Biochemist: Which surface of the target does this 69-residue minibinder cover? The target is holo-[acyl-carrier-protein] synthase from Bacillales.

Target sequence: MIKGIGIDIVELNRMKDLLQRQKKIINRVLTPLEKDHFEALSEKRRIEFLAGRFAAKEAFSKAFGTGIGQNLSFLDIEIQKDEKGKPFIIKPFSEGVHLSISHSEQYAIAQVVIEKREEII

Starting binder: NDDAEERVEELRALLELAIFSAGPLNPAQEARARAYLAALGGEEIIRNPTEDSERRFDEIYERLRRVFQ

Folding the sequences together gives this model.
């Protein structure tokens, strides 16, 4: 049973322009571990990565039902890759959370589905 | 001082991220979003950072997102 669904789309050119204008947004959007991965990428891949992670975190916040704000920040959400290189959300929790990220030349899109958990009495 | 200046730049980055998250916006919408953020005290928070500044920005961020989706 699904608790929530979220989707977000980000224009790569908008993200590129933002990063050029204010490079410190990296520290606001990416956790330290995600930033390590980001910094190992080529410049083109950095924009795709940042936009994808931004979209994924926005999608998670929508699926969770709070949005990004006082109760859930970008840094509370961490995305890692599994052994096959597939991205997944490890924080704030991973159980019942399903993530997909896709890119084109112009956009990054992410969708998150959060399953409803059984209550423990 | 250097710590205060670094803090201002971090808060300014949060401001720009809030505008970005409200978009994409045309120029008129961006001007309205920046005016709304200023009315909420965003620039004062940037110029006079305190230990609560991040929480105040998170509140402003949440409000901005509600107005513009």

Structural biologist: A mostly helical patch, with a hydrophobic middle that includes target Leu18, Val29, Phe54 and Phe74, and a basic rim of target Arg14, Arg21, Lys24 and Arg28. The binder's first helix lies across it, while its fourth reaches the target loop from Ile68 to Gln70. None of these binders has been made or assayed; structures and outcomes alike are computed. I flag target residues as such, and all others are the binder's.

Biochemist: Call the best design so far the incumbent. Are Ala13 to His and Gly23 to Trp bad news for binding?

Structural biologist: Yes, predicted binding suffers. Ala13, on the first helix, nestles against target Gln22, Lys24 and Ile25, while loop residue Gly23 grazes target Arg14. The mutant cannot be placed reliably, so crowding is only a guess.

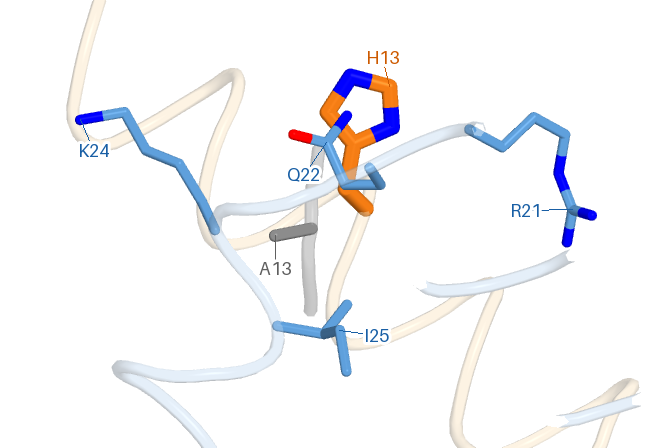
Ala13 to His overlaid on the earlier pose, with the old side chain gray, the new one orange, and target Arg21, Gln22, Lys24 and Ile25 blue. Throughout, dashed lines are the polar contacts of just the one model drawn; some don't hold up in repeat predictions, and the text doesn't count them.

Biochemist: Would Ser21 to Met with Asp58 to Trp be worth keeping?

Structural biologist: Yes, predicted binding improves greatly, making this the incumbent. On the first helix, position 21 trades a hydrogen bond to target Glu58 for packing against target Phe54, Ile68 and Phe74. On the fourth, Trp58 rests against target Gly69 and Gln70, which aspartate hardly reaches. Added nonpolar contact plausibly outweighs the loss of Arg65's salt bridge to target Glu58.

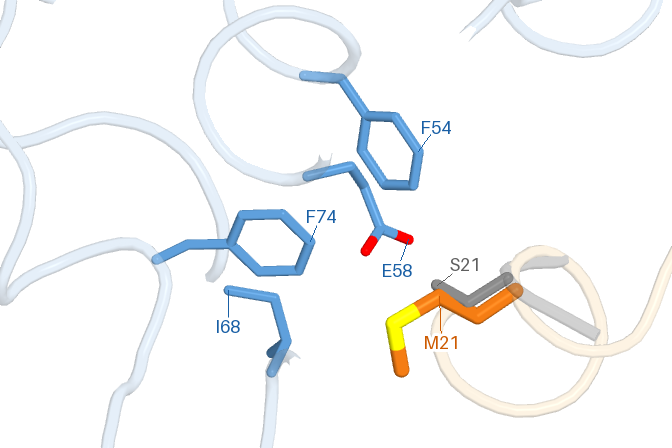
Ser21 to Met, with target Phe54, Glu58, Ile68 and Phe74.

Biochemist: What happens with Glu10 to Asp and Arg12 to Glu?

Structural biologist: Modelled binding stays about level, so the incumbent stands. Asp10 keeps the backbone hydrogen bond with target Arg28 and gains a salt bridge to target Lys24, but Glu6 loses its own, perhaps an even exchange. Position 12 only skims target Gln22 either way.

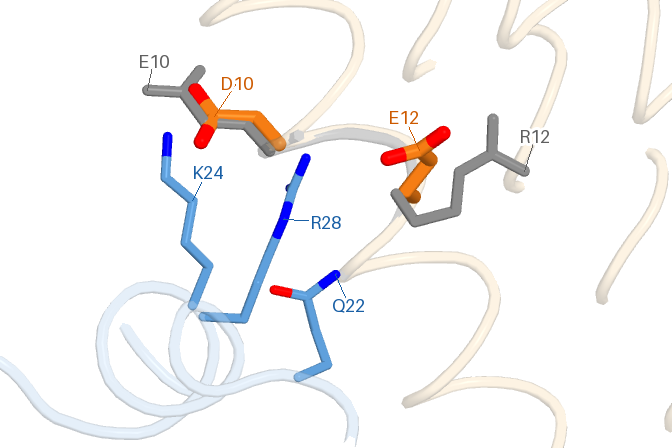
Glu10 to Asp and Arg12 to Glu, with target Gln22, Lys24 and Arg28.

Biochemist: Which should bind more tightly, the incumbent or Ala13 to Gln with Leu14 to Asp?

Structural biologist: The incumbent, by a wide predicted margin. Gln13 touches target Lys24 and Arg28 but gives up target Gln22 and Ile25. Asp14 replaces leucine's packing against target Arg28 with a salt bridge. Charge pairing apparently cannot make up for the original fit.

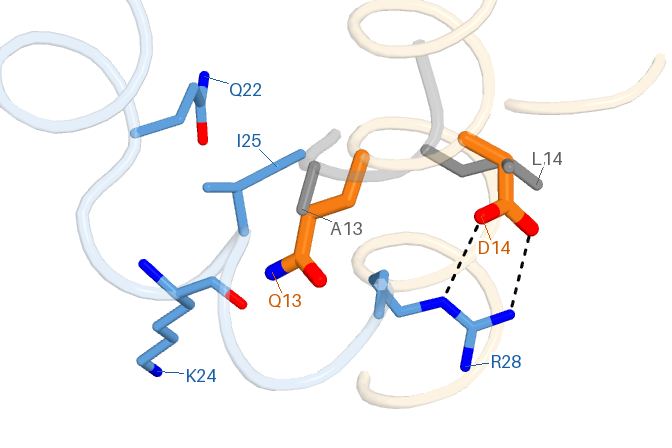
Ala13 to Gln and Leu14 to Asp, with target Gln22, Lys24, Ile25 and Arg28.

Biochemist: Does Glu16 to Asp with Leu25 to Phe gain or lose affinity?

Structural biologist: It gains predicted affinity, and both substitutions carry forward. The shorter Asp16 exchanges a salt bridge to target Arg21 for a hydrogen bond to target Gln22, and Leu17 picks up contact with target Arg28. Loop position 25 has no lasting target contact before or after, so its part is unexplained.

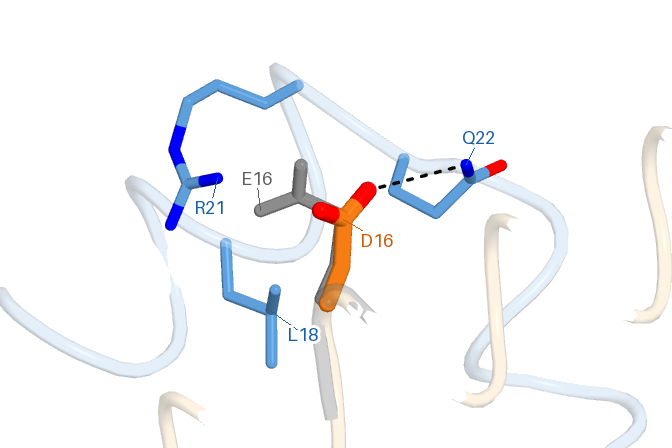
Glu16 to Asp, with target Leu18, Arg21 and Gln22.

Biochemist: Do Pro24 to Lys and Gln29 to Ile compromise binding?

Structural biologist: Yes, severely, in the prediction. The loop proline leans on target Arg14. Lysine instead makes a backbone hydrogen bond there and a salt bridge to target Asp8, but approaches target Lys62. Repulsion or a looser loop may be responsible. Position 29, on the second helix, stays off the interface.

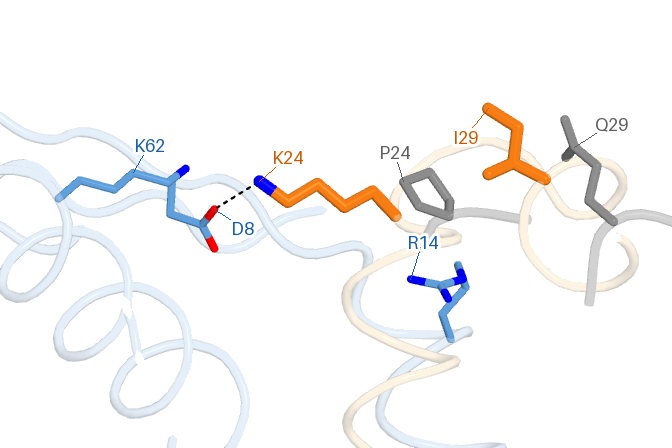
Pro24 to Lys and Gln29 to Ile, with target Asp8, Arg14 and Lys62.

Biochemist: Frankly, is Leu14 to Asp with Met21 to Tyr bad news?

Structural biologist: Yes, computed binding suffers badly. Tyr21 meets target Phe54 and Glu58 but lacks methionine's contacts with target Ile68 and Phe74, suggesting that a rigid ring fits less well. Asp14 again pairs with target Arg28, and either substitution could bear the cost.

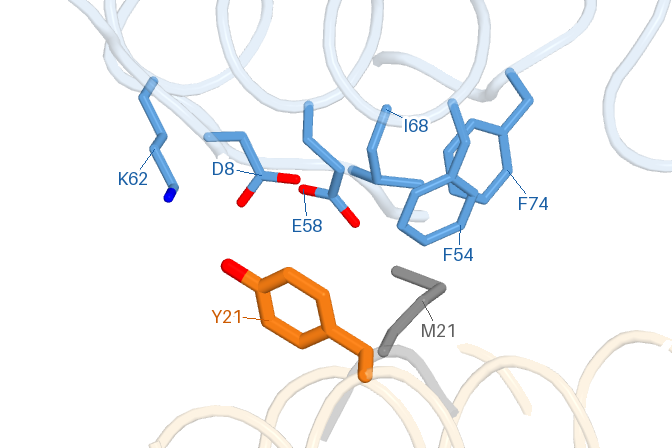
Met21 to Tyr, with target Phe54, Glu58, Ile68 and Phe74.

Biochemist: If we adopt Asp16 to Glu and Trp58 to Tyr, are they worth retaining?

Structural biologist: No, predicted binding declines. Glu16 returns to target Arg21 and leaves target Gln22, while Leu17 loses touch with target Arg28. Tyr58 still lies against target Gly69 and Gln70, though its smaller ring may cover them less well.

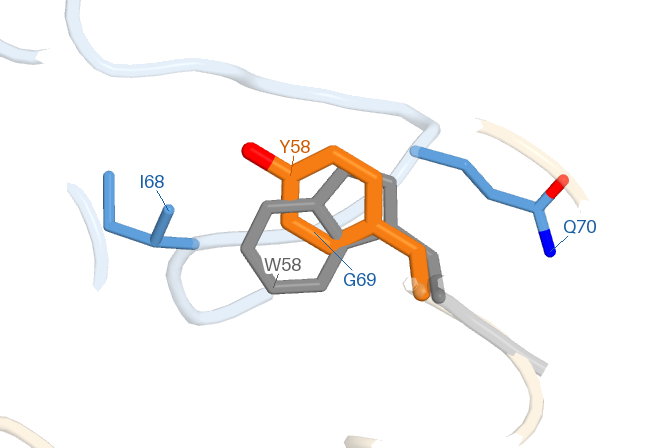
Trp58 to Tyr, with target Ile68, Gly69 and Gln70.

Biochemist: How does binding respond to Phe20 to Trp and Arg55 to Thr?

Structural biologist: It is expected to deteriorate sharply. Trp20 keeps phenylalanine's neighbours, target Val10, Arg14, Met15, Leu18 and Phe54, and adds a hydrogen bond to that arginine's backbone. However, Leu17 loses target Arg28 and Phe54, so the larger ring may displace it. On the fourth helix, Thr55 scarcely reaches target Gln70, where arginine makes firm contact.

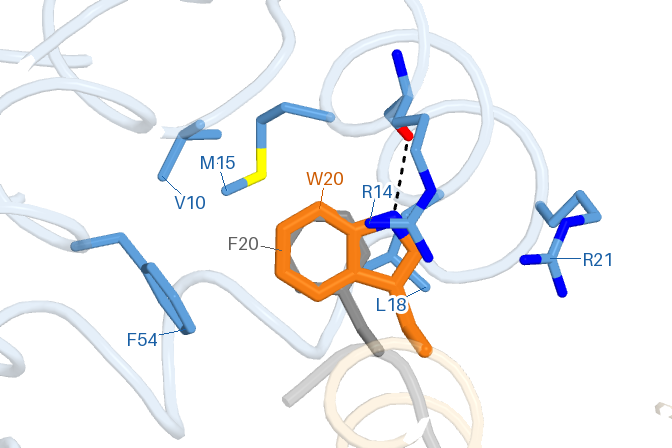
Phe20 to Trp, with target Val10, Arg14, Met15, Leu18 and Phe54.

Biochemist: Compare Glu6 to Tyr plus Leu11 to Tyr with the incumbent. Which looks tighter?

Structural biologist: The incumbent is predicted to be far tighter. Tyr6 forfeits the salt bridge to target Lys24, although Glu10 takes it up, and position 11 only brushes target Arg28 in either form. Arg55 also leaves target Gln70, but these changes hardly explain so large a drop.

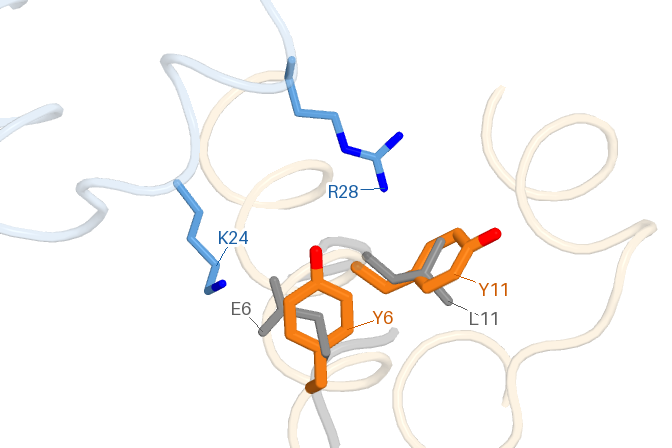
Glu6 to Tyr and Leu11 to Tyr, with target Lys24 and Arg28.

Biochemist: Is affinity gained or lost with Pro24 to Lys and Trp58 to Tyr?

Structural biologist: Lost, by prediction. The new lysine again pairs with target Asp8 near the like charge of target Lys62, and Asp16 lets go of target Gln22. Tyr58 extends its contacts to target Ile68 and Ser73, so touching more residues need not make a better design.

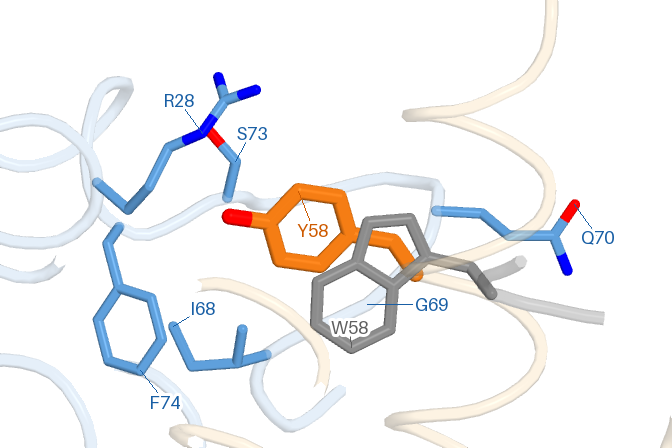
Trp58 to Tyr, with target Ile68, Gly69, Gln70 and Ser73.

Biochemist: Does Glu10 to Asp with Leu37 to Phe compromise binding?

Structural biologist: No, it is a predicted improvement and becomes the incumbent. Asp10 forms a salt bridge with target Arg28 in place of a backbone hydrogen bond, and Glu9 gains one with target Lys24, which should suit the basic rim. Phe37, on the second helix, has no persistent target contact but might act within the binder. The earlier Asp10 mutant comes out level, so aspartate cannot take sole credit.

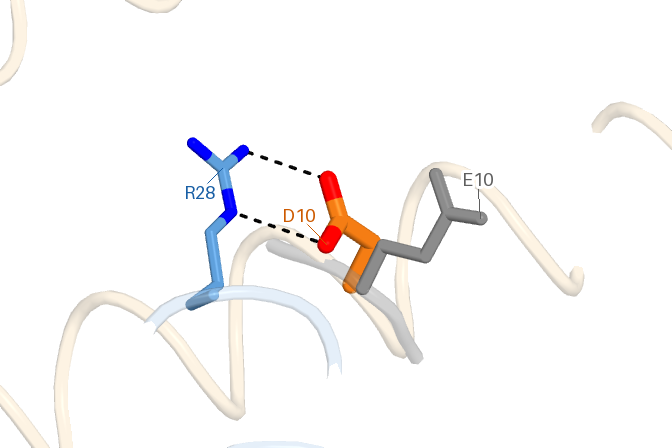
Glu10 to Asp, with target Arg28.

Biochemist: Do Leu17 to Glu and Phe20 to Tyr spell trouble?

Structural biologist: Yes, modelled binding suffers greatly. Leu17 normally sits against target Val29, Phe54 and Phe74, and Phe20 also has largely nonpolar surroundings. Burying a charge and a hydroxyl there is probably costly, but the mutant has no dependable placement to confirm that.

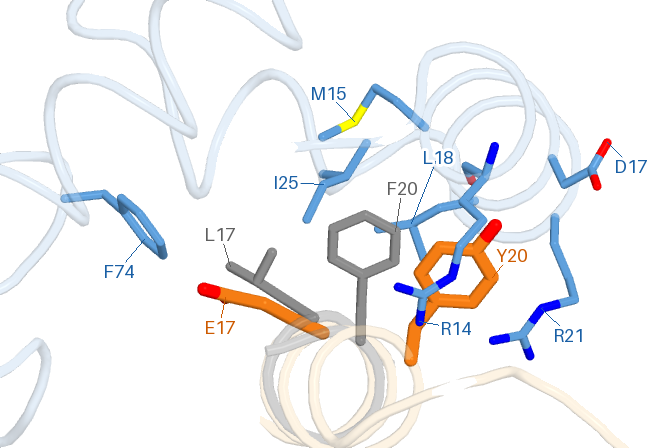
Leu17 to Glu and Phe20 to Tyr, with target Arg14, Met15, Leu18, Ile25 and Phe74.

Biochemist: Would Leu14 to Glu and Leu17 to Ile earn a place?

Structural biologist: No, computed binding declines. Ile17 retains leucine's hydrophobic partners and adds target Ile25 and Arg28. Glu14 swaps packing for a salt bridge to that arginine while Glu54 loses its own, so the new acid may merely displace an existing partner.

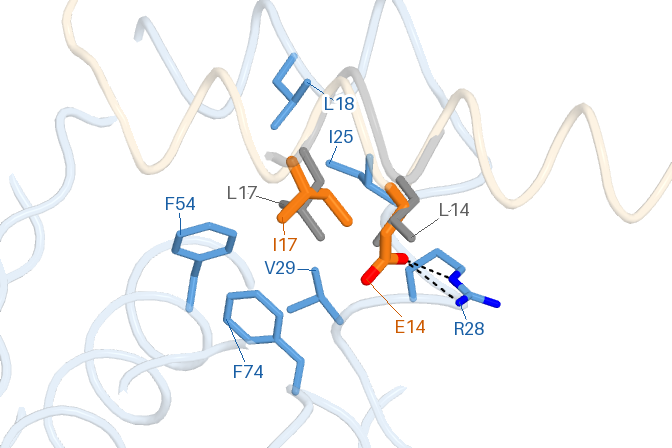
Leu14 to Glu and Leu17 to Ile, with target Ile25, Arg28, Val29, Phe54 and Phe74.

Biochemist: What happens when the binder carries Arg7 to Lys and Leu17 to Val?

Structural biologist: Predicted binding holds roughly level, and the incumbent stays. Lys7 avoids arginine's close approach to target Arg28, while Val17 keeps target Val29, Phe54 and Phe74 and adds target Ile25. Asp16 loses its hydrogen bond to target Gln22, so gains and losses may cancel.

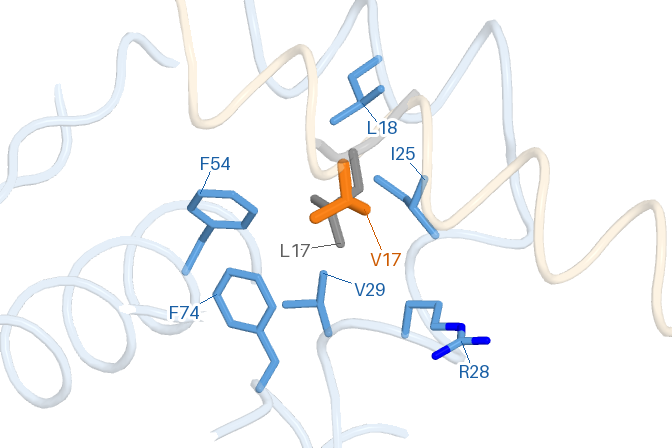
Leu17 to Val, with target Ile25, Val29, Phe54 and Phe74.

Biochemist: Between the incumbent and Ala13 to His with Leu17 to Trp, which should hold more tightly?

Structural biologist: The incumbent, by far, according to the predictions. Trp17 spreads to target Leu18, Ile25 and Arg28, but His13 and Glu9 both lose target Lys24. The added bulk may pry this stretch of helix from the rim, despite His13's backbone hydrogen bond with target Gln22.

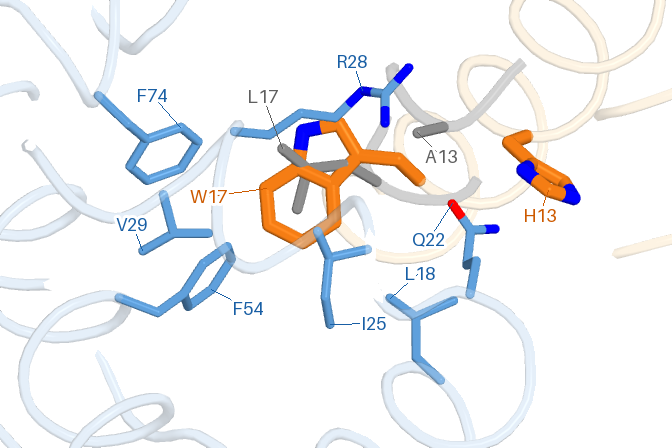
Ala13 to His and Leu17 to Trp, with target Leu18, Gln22, Ile25, Arg28 and Phe54.

Biochemist: Does Ala13 to Arg with Phe20 to Met raise or lower affinity?

Structural biologist: It lowers expected affinity. Met20 lacks phenylalanine's contact with target Val10 and its backbone hydrogen bond with target Arg14. Arg13 lies against target Gln22, Lys24 and Ile25, possibly obstructing Glu9, which loses its salt bridge to that lysine.

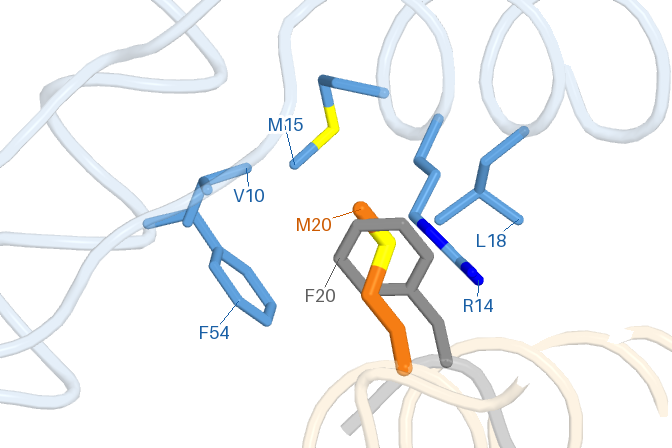
Phe20 to Met, with target Val10, Arg14, Met15, Leu18 and Phe54.

Biochemist: Is binding compromised by Leu11 to Ala and Glu62 to Lys?

Structural biologist: Yes, the predicted loss is large. Position 11 still only grazes target Arg28, and position 62, on the fourth helix, loses a faint touch on target Ile68. Asp10's salt bridge moves from target Arg28 to target Lys24. The contacts explain little here; Leu11 might support the binder's own fold.

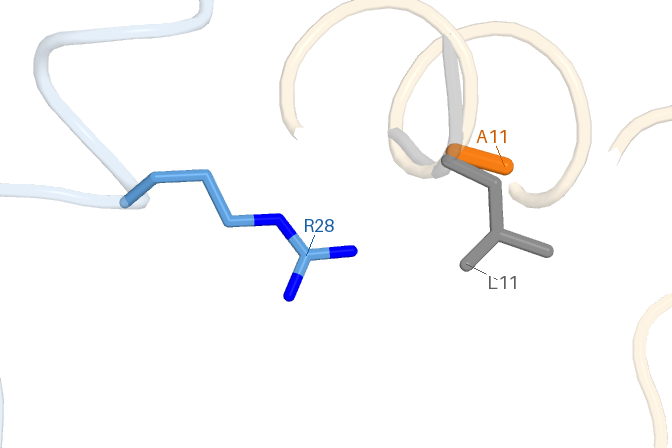
Leu11 to Ala, with target Arg28.

Biochemist: Which design comes out best overall?

Structural biologist: The one combining Ser21 to Met, Asp58 to Trp, Glu16 to Asp, Leu25 to Phe, Glu10 to Asp and Leu37 to Phe. It is predicted to bind far better than the start, with a confidently modelled interface.

Final binder: NDDAEERVEDLRALLDLAIFMAGPFNPAQEARARAYFAALGGEEIIRNPTEDSERRFWEIYERLRRVFQ

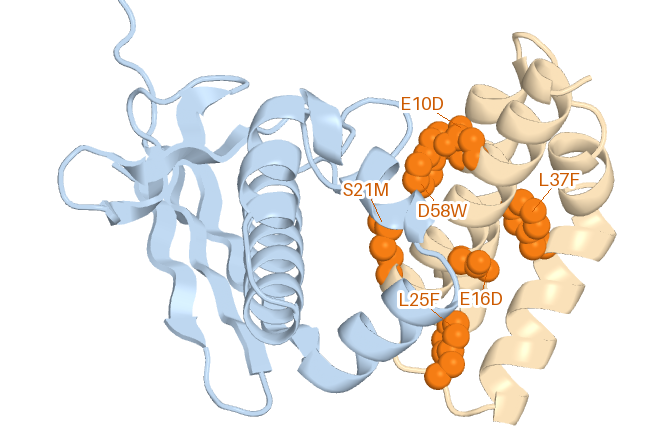
The final complex, with the target pale blue, the binder pale orange and side chains that differ from the start as orange spheres.

Biochemist: So what does this target want from a binder?

Structural biologist: The substitutions come in pairs, so preferences at single positions are inferences. Over the hydrophobic middle, the predictions favor a modest aliphatic residue at 17, phenylalanine at 20 and flexible methionine at 21, with Trp58 against the target loop. Around these they favor small Ala13, nonpolar Leu14 and Pro24, plus acids along the rim: Glu9 for target Lys24, Asp10 and Glu54 for target Arg28, and Asp16 for target Gln22.

They disfavor mutants with bulk at 13, an acid at 14, glutamate or tryptophan at 17, tyrosine at 21 or 58, lysine at 24, or replacements for Leu11 or Phe20. They also argue against giving up existing packing for a new salt bridge.